# Designing a minibinder against ThiS

The target is the thiamine biosynthesis protein ThiS from Streptomyces, and the binder has 85 residues.

Target sequence: MKLHFTGTLQRFVDFDPVLTLPAGTLAETLRRAEERYPRLRPVLRDNGGRLRRTHRVVLNGELLASPDDDLMLRDGDTVEILTAIAGG

Starting binder: DPRVARLAGELETATIEMEDAIANGEGKNPPLVEFTLLNFDVLINNFERLAKRVRSKGDRETLRALKAEAKRLRSEFKRYVAAPQ

The two are predicted to dock like this:
Amino acid sequence: MKLHFTGTLQRFVDFDPVLTLPAGTLAETLRRAEERYPRLRPVLRDNGGRLRRTHRVVLNGELLASPDDDLMLRDGDTVEILTAIAGG
Amino acid sequence: DPRVARLAGELETATIEMEDAIANGEGKNPPLVEFTLLNFDVLINNFERLAKRVRSKGDRETLRALKAEAKRLRSEFKRYVAAPQ
Repeated sequence: MKLHFTGTLQRFVDFDPVLTLPAGTLAETLRRAEERYPRLRPVLRDNGGRLRRTHRVVLNGELLASPDDDLMLRDGDTVEILTAIAGG
Repeated sequence: DPRVARLAGELETATIEMEDAIANGEGKNPPLVEFTLLNFDVLINNFERLAKRVRSKGDRETLRALKAEAKRLRSEFKRYVAAPQ
């Protein structure tokens, strides 16, 4: 599957345009990204391990209203994570 | 103008996340500090740019007030970060 970060989050993945990751749950996919980019962990999730409320998850072009950590992703999926604070 | 309401909502979101980070004892974690300051910087710039583009005097005054509030919050957060633990 493909995972990419946009907006103010790009800095915390060193402006990597897209990560190719194994399919799995949303939580597992984010954890793999955080292993690669450790600075991402504190900006992405709070102390309780939950995605911060500022962030939005777009799955295959569809904004998810309430993304679940257990959401199963497939090899062909594209996920975008962005913060609601847009860069213009 | 819907852009004014959107940017006001974004400032509220940034403020809540900053306050939550402080309350949870994470407010001085360096990557989160950088993220928080970056979000305020983006908002300050967007308030300024939009204030130059809107035609309504009331909208310009609202955007300038939002910019001032964002600058105030950014300064308060910087002082919080600089304070001893």

The site includes target helix residues T8, L9, R11, F12, R39, P42 and V43, strand residues H55 and T83, and loop residues N47, R52 to T54 and A84 to G88. The binder meets it with two helices and the loop between them.

All structures and effects of sequence changes here are computed, not measured. Each trial makes replacements in the working design, the best binder so far, and is compared with it.

## The loop and helix 2

Problem 1. Binder E26, in the loop, touches target N47 and forms a salt bridge with R52. Binder E34, in helix 2, pairs with target R11 and R39 and rests on F12. What does E26S+E34R do?

Solution. Predicted affinity is much lower, and the variant cannot be placed reliably on the target. Losing both acids and putting an arginine beside two others probably spoils the charge match, though the replacements cannot be judged separately.

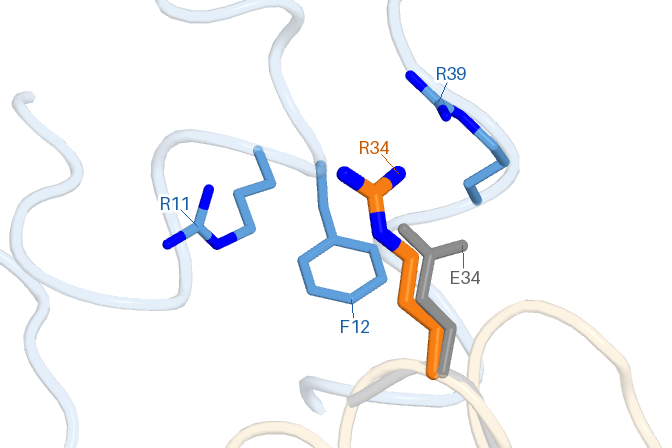
E34R beside target R11, F12 and R39, with the old side chain gray, the new one orange and target residues blue. These views use one predicted model apiece and draw its polar contacts as dashes; the description keeps to bonds found in a majority of the models.

Problem 2. Binder F35, in helix 2, nestles among target T8, L9, F12, V43 and H55, while binder E26 meets target N47 and R52. How does E26W+F35M fare?

Solution. It is expected to be a weaker binder, with no dependable pose. Flexible methionine may fill the patch less well than a flat ring, and tryptophan cannot form the salt bridge.

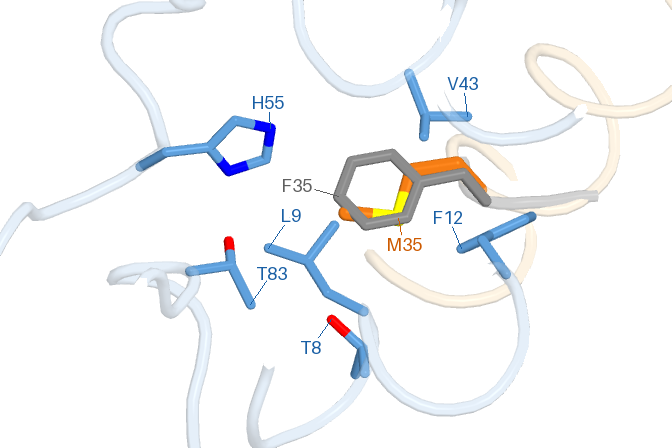
F35M with target T8, L9, F12, V43, H55 and T83.

Problem 3. In helix 2, binder L32 lies against target V43 and R52, and binder L38 against target T8 and R11. What follows from L32I+L38K?

Solution. The pair is expected to reduce affinity sharply and leaves the binding mode uncertain. Lysine near target R11 may be repelled, although isoleucine's different branching could also contribute.

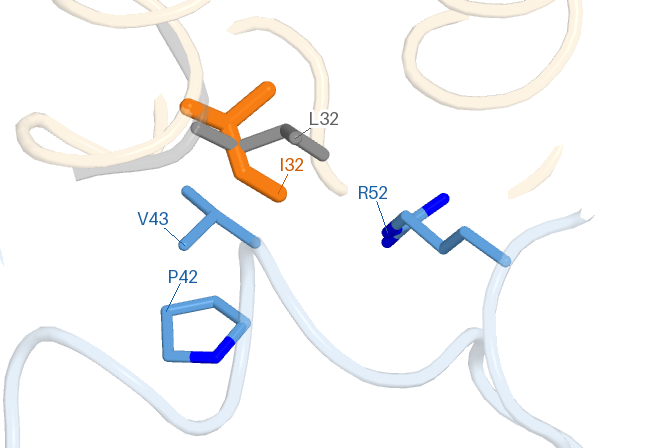
L32I with target P42, V43 and R52.

Problem 4. Binder L43, further along helix 2, touches target I85, and binder F35 covers the patch around target L9 and F12. What is the effect of F35T+L43D?

Solution. Predicted affinity falls steeply, and no trustworthy complex emerges. Two hydrophobic side chains become smaller and polar, plausibly leaving both target surfaces poorly covered.

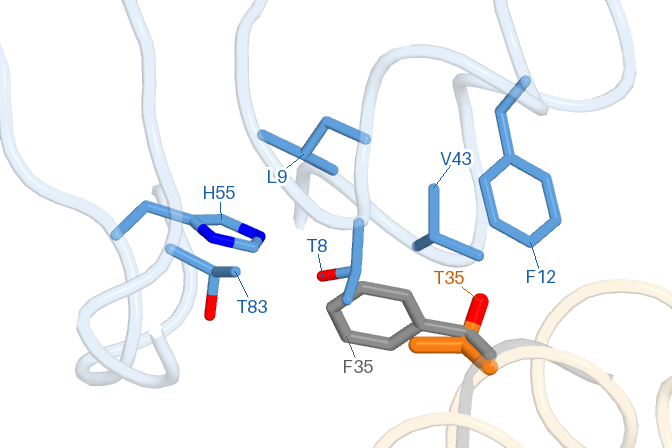
F35T, overlaid on the working design's pose, with target T8, L9, F12, V43, H55 and T83.

## Both helices and the target's arginines

Problem 5. Binder E17, in helix 1, touches target R52 and T54, forms a salt bridge with R52 and hydrogen-bonds to the R53 backbone. Binder E34 pairs with target R11 and R39. What happens with E17R+E34F?

Solution. This variant is expected to be a far weaker binder, and its position is unresolved. Salt bridges are forfeited on both helices, and the added positive charge probably sits badly near target R52 and R53.

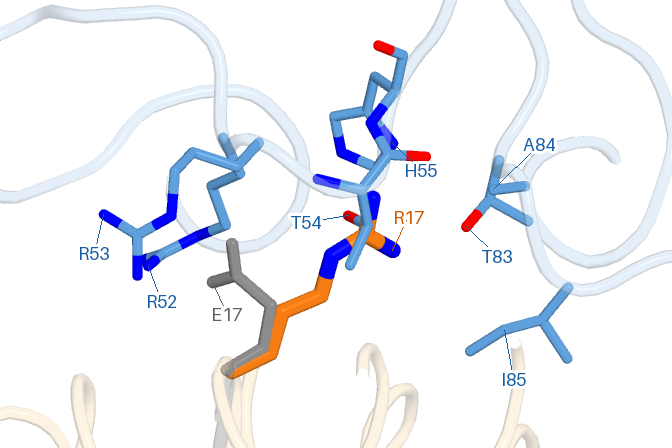
E17R, overlaid on the working design's pose, with target R52 to H55 and T83 to I85.

Problem 6. Binder E17 reaches target R52, R53 and T54, and binder L32 touches target V43 and R52. How does E17D+L32E compare?

Solution. Predicted affinity is lower. Binder D17 only grazes target T54 and I85, while binder E32 touches target P42 and pairs with R52. Among other shifts, binder D20 loses its salt bridge with target R53. The new charge pair may not repay the contacts lost along helix 1.

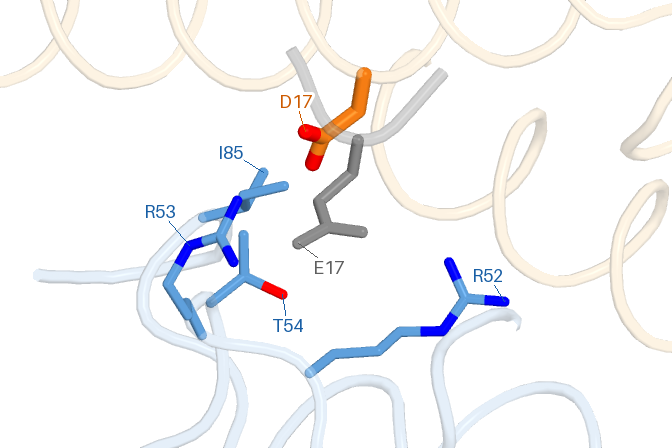
E17D with target R52, R53, T54 and I85.

## The end of helix 1

Problem 7. Binder D20 forms a salt bridge with target R53. What does D20E change?

Solution. Predicted affinity is about the same. Glutamate keeps the bridge, suggesting that flexible arginine accommodates either length of acid. The working design retains D20.

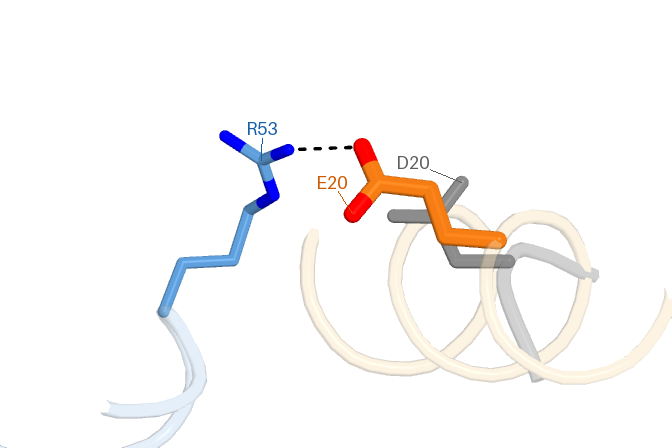
D20E with target R53.

Problem 8. Binder I16 just brushes target R53. What comes of I16M?

Solution. The replacement is expected to leave affinity essentially unchanged and is not kept. Methionine makes equally little contact, so this swap probably adds no useful packing.

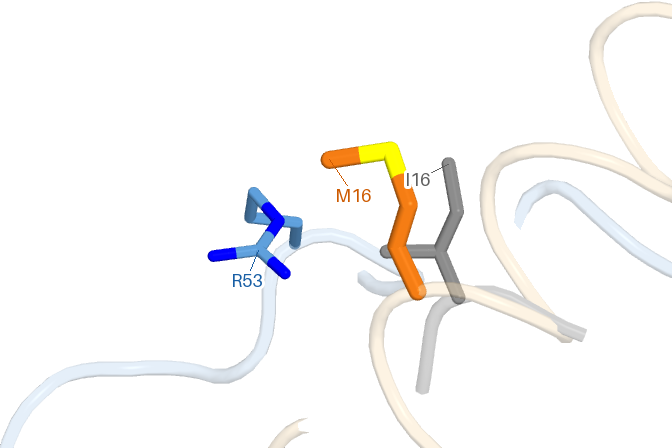
I16M with target R53.

Problem 9. Binder N24 hydrogen-bonds through its backbone to target N47. How does N24Q fare?

Solution. It is expected to bind about as strongly, so N24 stays. Glutamine preserves that bond, adds one to the target N47 backbone and packs against the residue. Such polar contacts may gain little over contact with water.

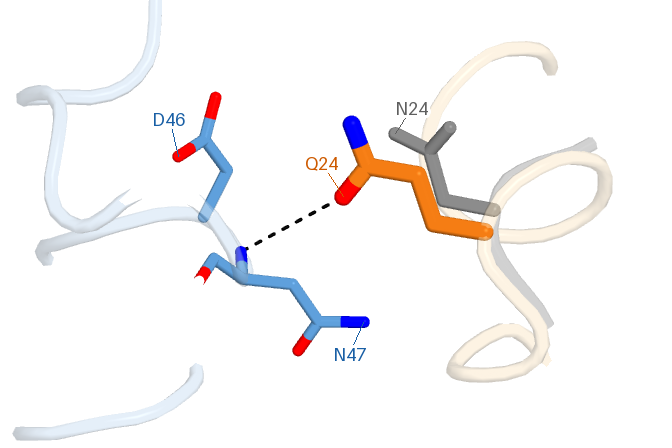
N24Q with target D46 and N47.

## Around target R52 and T54

Problem 10. Binder L32 touches target V43 and R52, and binder N46, in helix 2, hydrogen-bonds to the target A86 backbone. What does L32E+N46Q do?

Solution. The pair is expected to reduce affinity. Binder Q46 loses the hydrogen bond and only skims target I85 and A86. Binder E32 again meets target P42 and R52, while binder E17 and D20 lose their bonds to target R53. Both E32 variants lose the D20 bridge, hinting that this acid disturbs the arginine loop, but neither tests it alone.

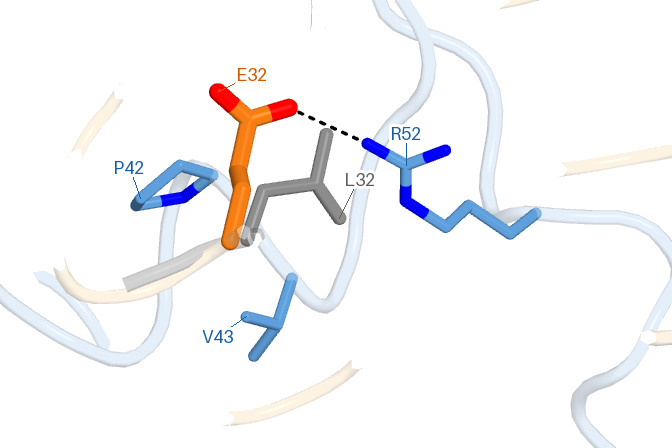
L32E with target P42, V43 and R52.

Problem 11. Binder A14, in helix 1, has marginal contact with target I85, and binder E26 meets target N47 and R52. What is the result of A14F+E26H?

Solution. Predicted affinity hardly moves, and neither replacement is kept. Binder F14 only brushes target T54. Binder H26 packs against and hydrogen-bonds to target N47, but the bridges from binder positions 26 and 20 disappear. Gains and losses may cancel, and those bridges seem dispensable here.

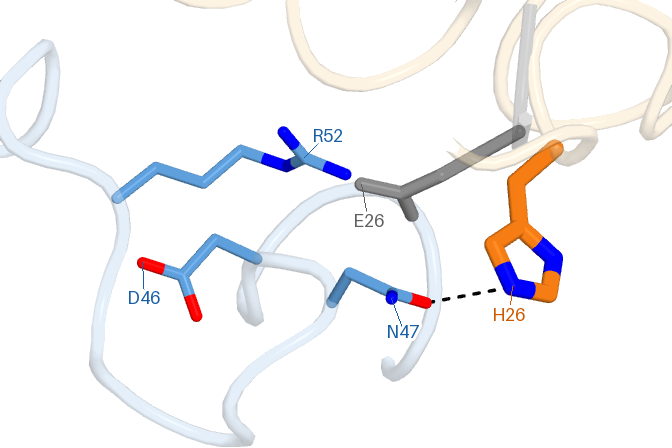
E26H with target D46, N47 and R52.

Problem 12. Binder E17 contacts target R52, R53 and T54, and binder L32 lies on target V43 and R52. How does E17I+L32H compare?

Solution. It is expected to be a stronger binder and becomes the working design. Binder I17 packs on target T54, while binder H32 only lightly touches target P42, V43 and R52. Binder T13, I16 and N39 gain packing on target I85, T54 and T8 respectively, and binder N29 leaves target P42. Closer nonpolar packing may outweigh the lost salt bridge, though neither replacement can be credited alone.

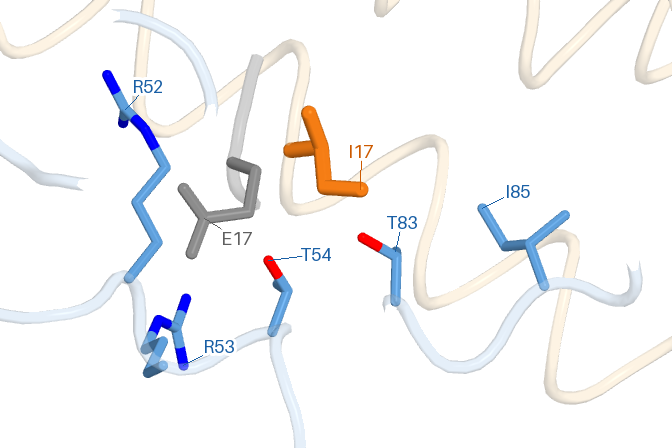
E17I with target R52, R53, T54, T83 and I85.

## Along helix 2

Problem 13. Binder E34 bridges target R11 and R39 and rests on F12. What does E34P do?

Solution. Predicted affinity is far lower, with no reliable pose. Proline removes the charge and may distort the helix. Arginine, phenylalanine and proline here all accompany large predicted losses, consistent with a need for the acid.

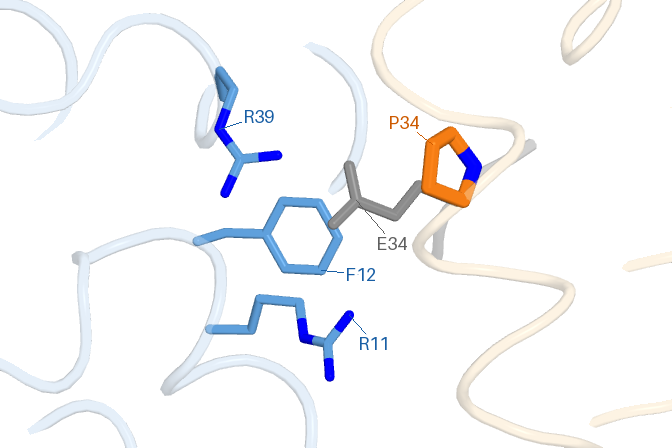
E34P, overlaid on the working design's pose, with target R11, F12 and R39.

Problem 14. Binder P30, near the start of helix 2, has no persistent contact with the target. What follows from P30E?

Solution. The replacement is expected to enhance affinity and joins the working design. Binder E30 also makes no lasting contact. Binder H32 now packs on target R52, and binder E26 stops packing on target N47. These contacts do not clearly explain the gain, which might reflect altered helix geometry or distant attraction to the arginines.

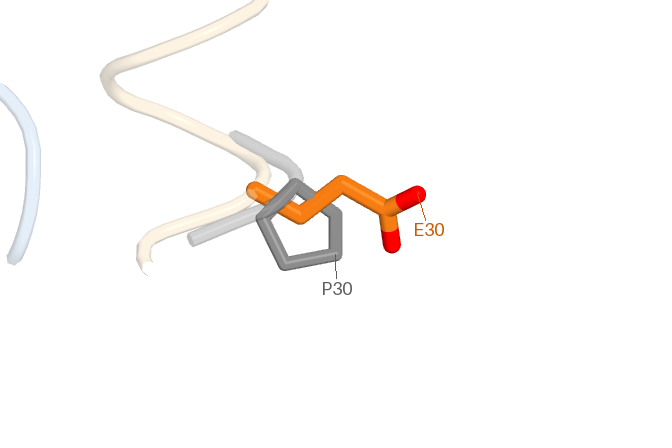
P30E, with no target residue close enough to be drawn.

Problem 15. Binder A14 grazes target I85, and binder F35 contacts target T8, L9, F12, V43, H55 and now T83. How does A14Y+F35Q fare?

Solution. It is expected to be a much weaker binder, and its placement is uncertain. Since a ring at position 14 was tolerated in trial 11, polar glutamine on the hydrophobic patch is the likelier cause.

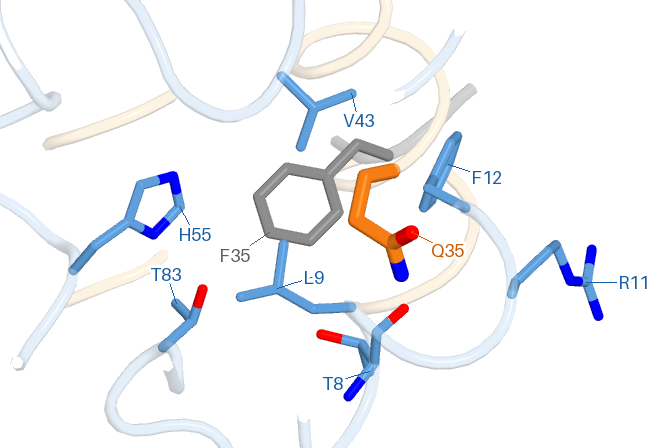
F35Q, overlaid on the working design's pose, with target T8, L9, R11, F12, V43, H55 and T83.

Problem 16. Binder L43 rests against target I85. What is the effect of L43Y?

Solution. Predicted affinity drops greatly. Tyrosine makes no stable target contact, and binder T13 and N39 also stop packing on target I85, although T13 gains a hydrogen bond to the target A84 backbone. The larger ring probably disrupts the fit around I85.

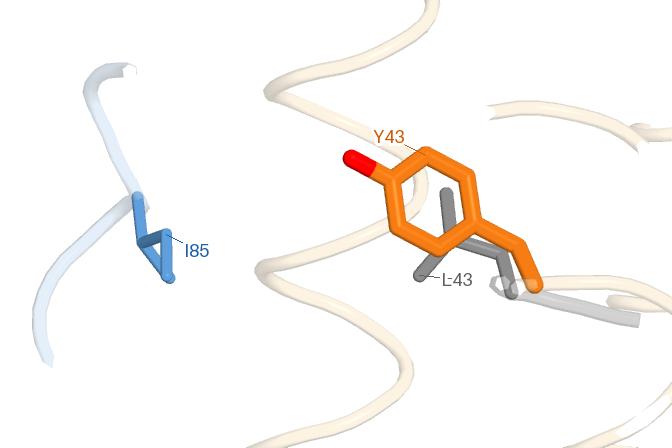
L43Y with target I85.

## What this target wants

The best design carries E17I+P30E+L32H. Its interface is confidently modelled, and its predicted affinity is far higher than that of the starting binder.

Final binder: DPRVARLAGELETATIIMEDAIANGEGKNEPHVEFTLLNFDVLINNFERLAKRVRSKGDRETLRALKAEAKRLRSEFKRYVAAPQ

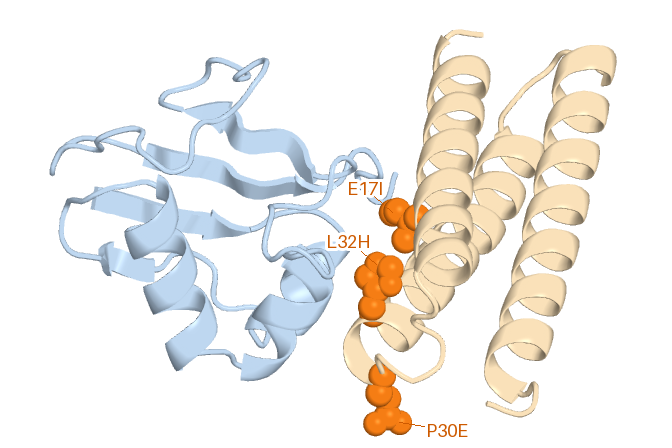
The final complex, with the target pale blue, the binder pale orange and side chains that differ from the start as orange spheres.

The predictions favor an interface anchored by binder helix 2: glutamate at 34 for target R11 and R39, and leucine at 43 for target I85. They also favor phenylalanine at 35 for the patch around target L9, F12 and V43, and leucine at 38 beside target T8 and R11, although these were only changed in pairs.

On helix 1, they favor isoleucine at 17 against target T54, in combination with histidine at 32 near target R52. Glutamate is preferred to proline at 30, despite lacking direct contact. Binder positions 16, 20 and 24 tolerate conservative replacements.

The predictions argue against losing the acid at 34, putting polar residues at 35, and using aspartate or a bulky ring at 43. With less certainty, they disfavor an acid at 32 and positive charges facing the target's arginines.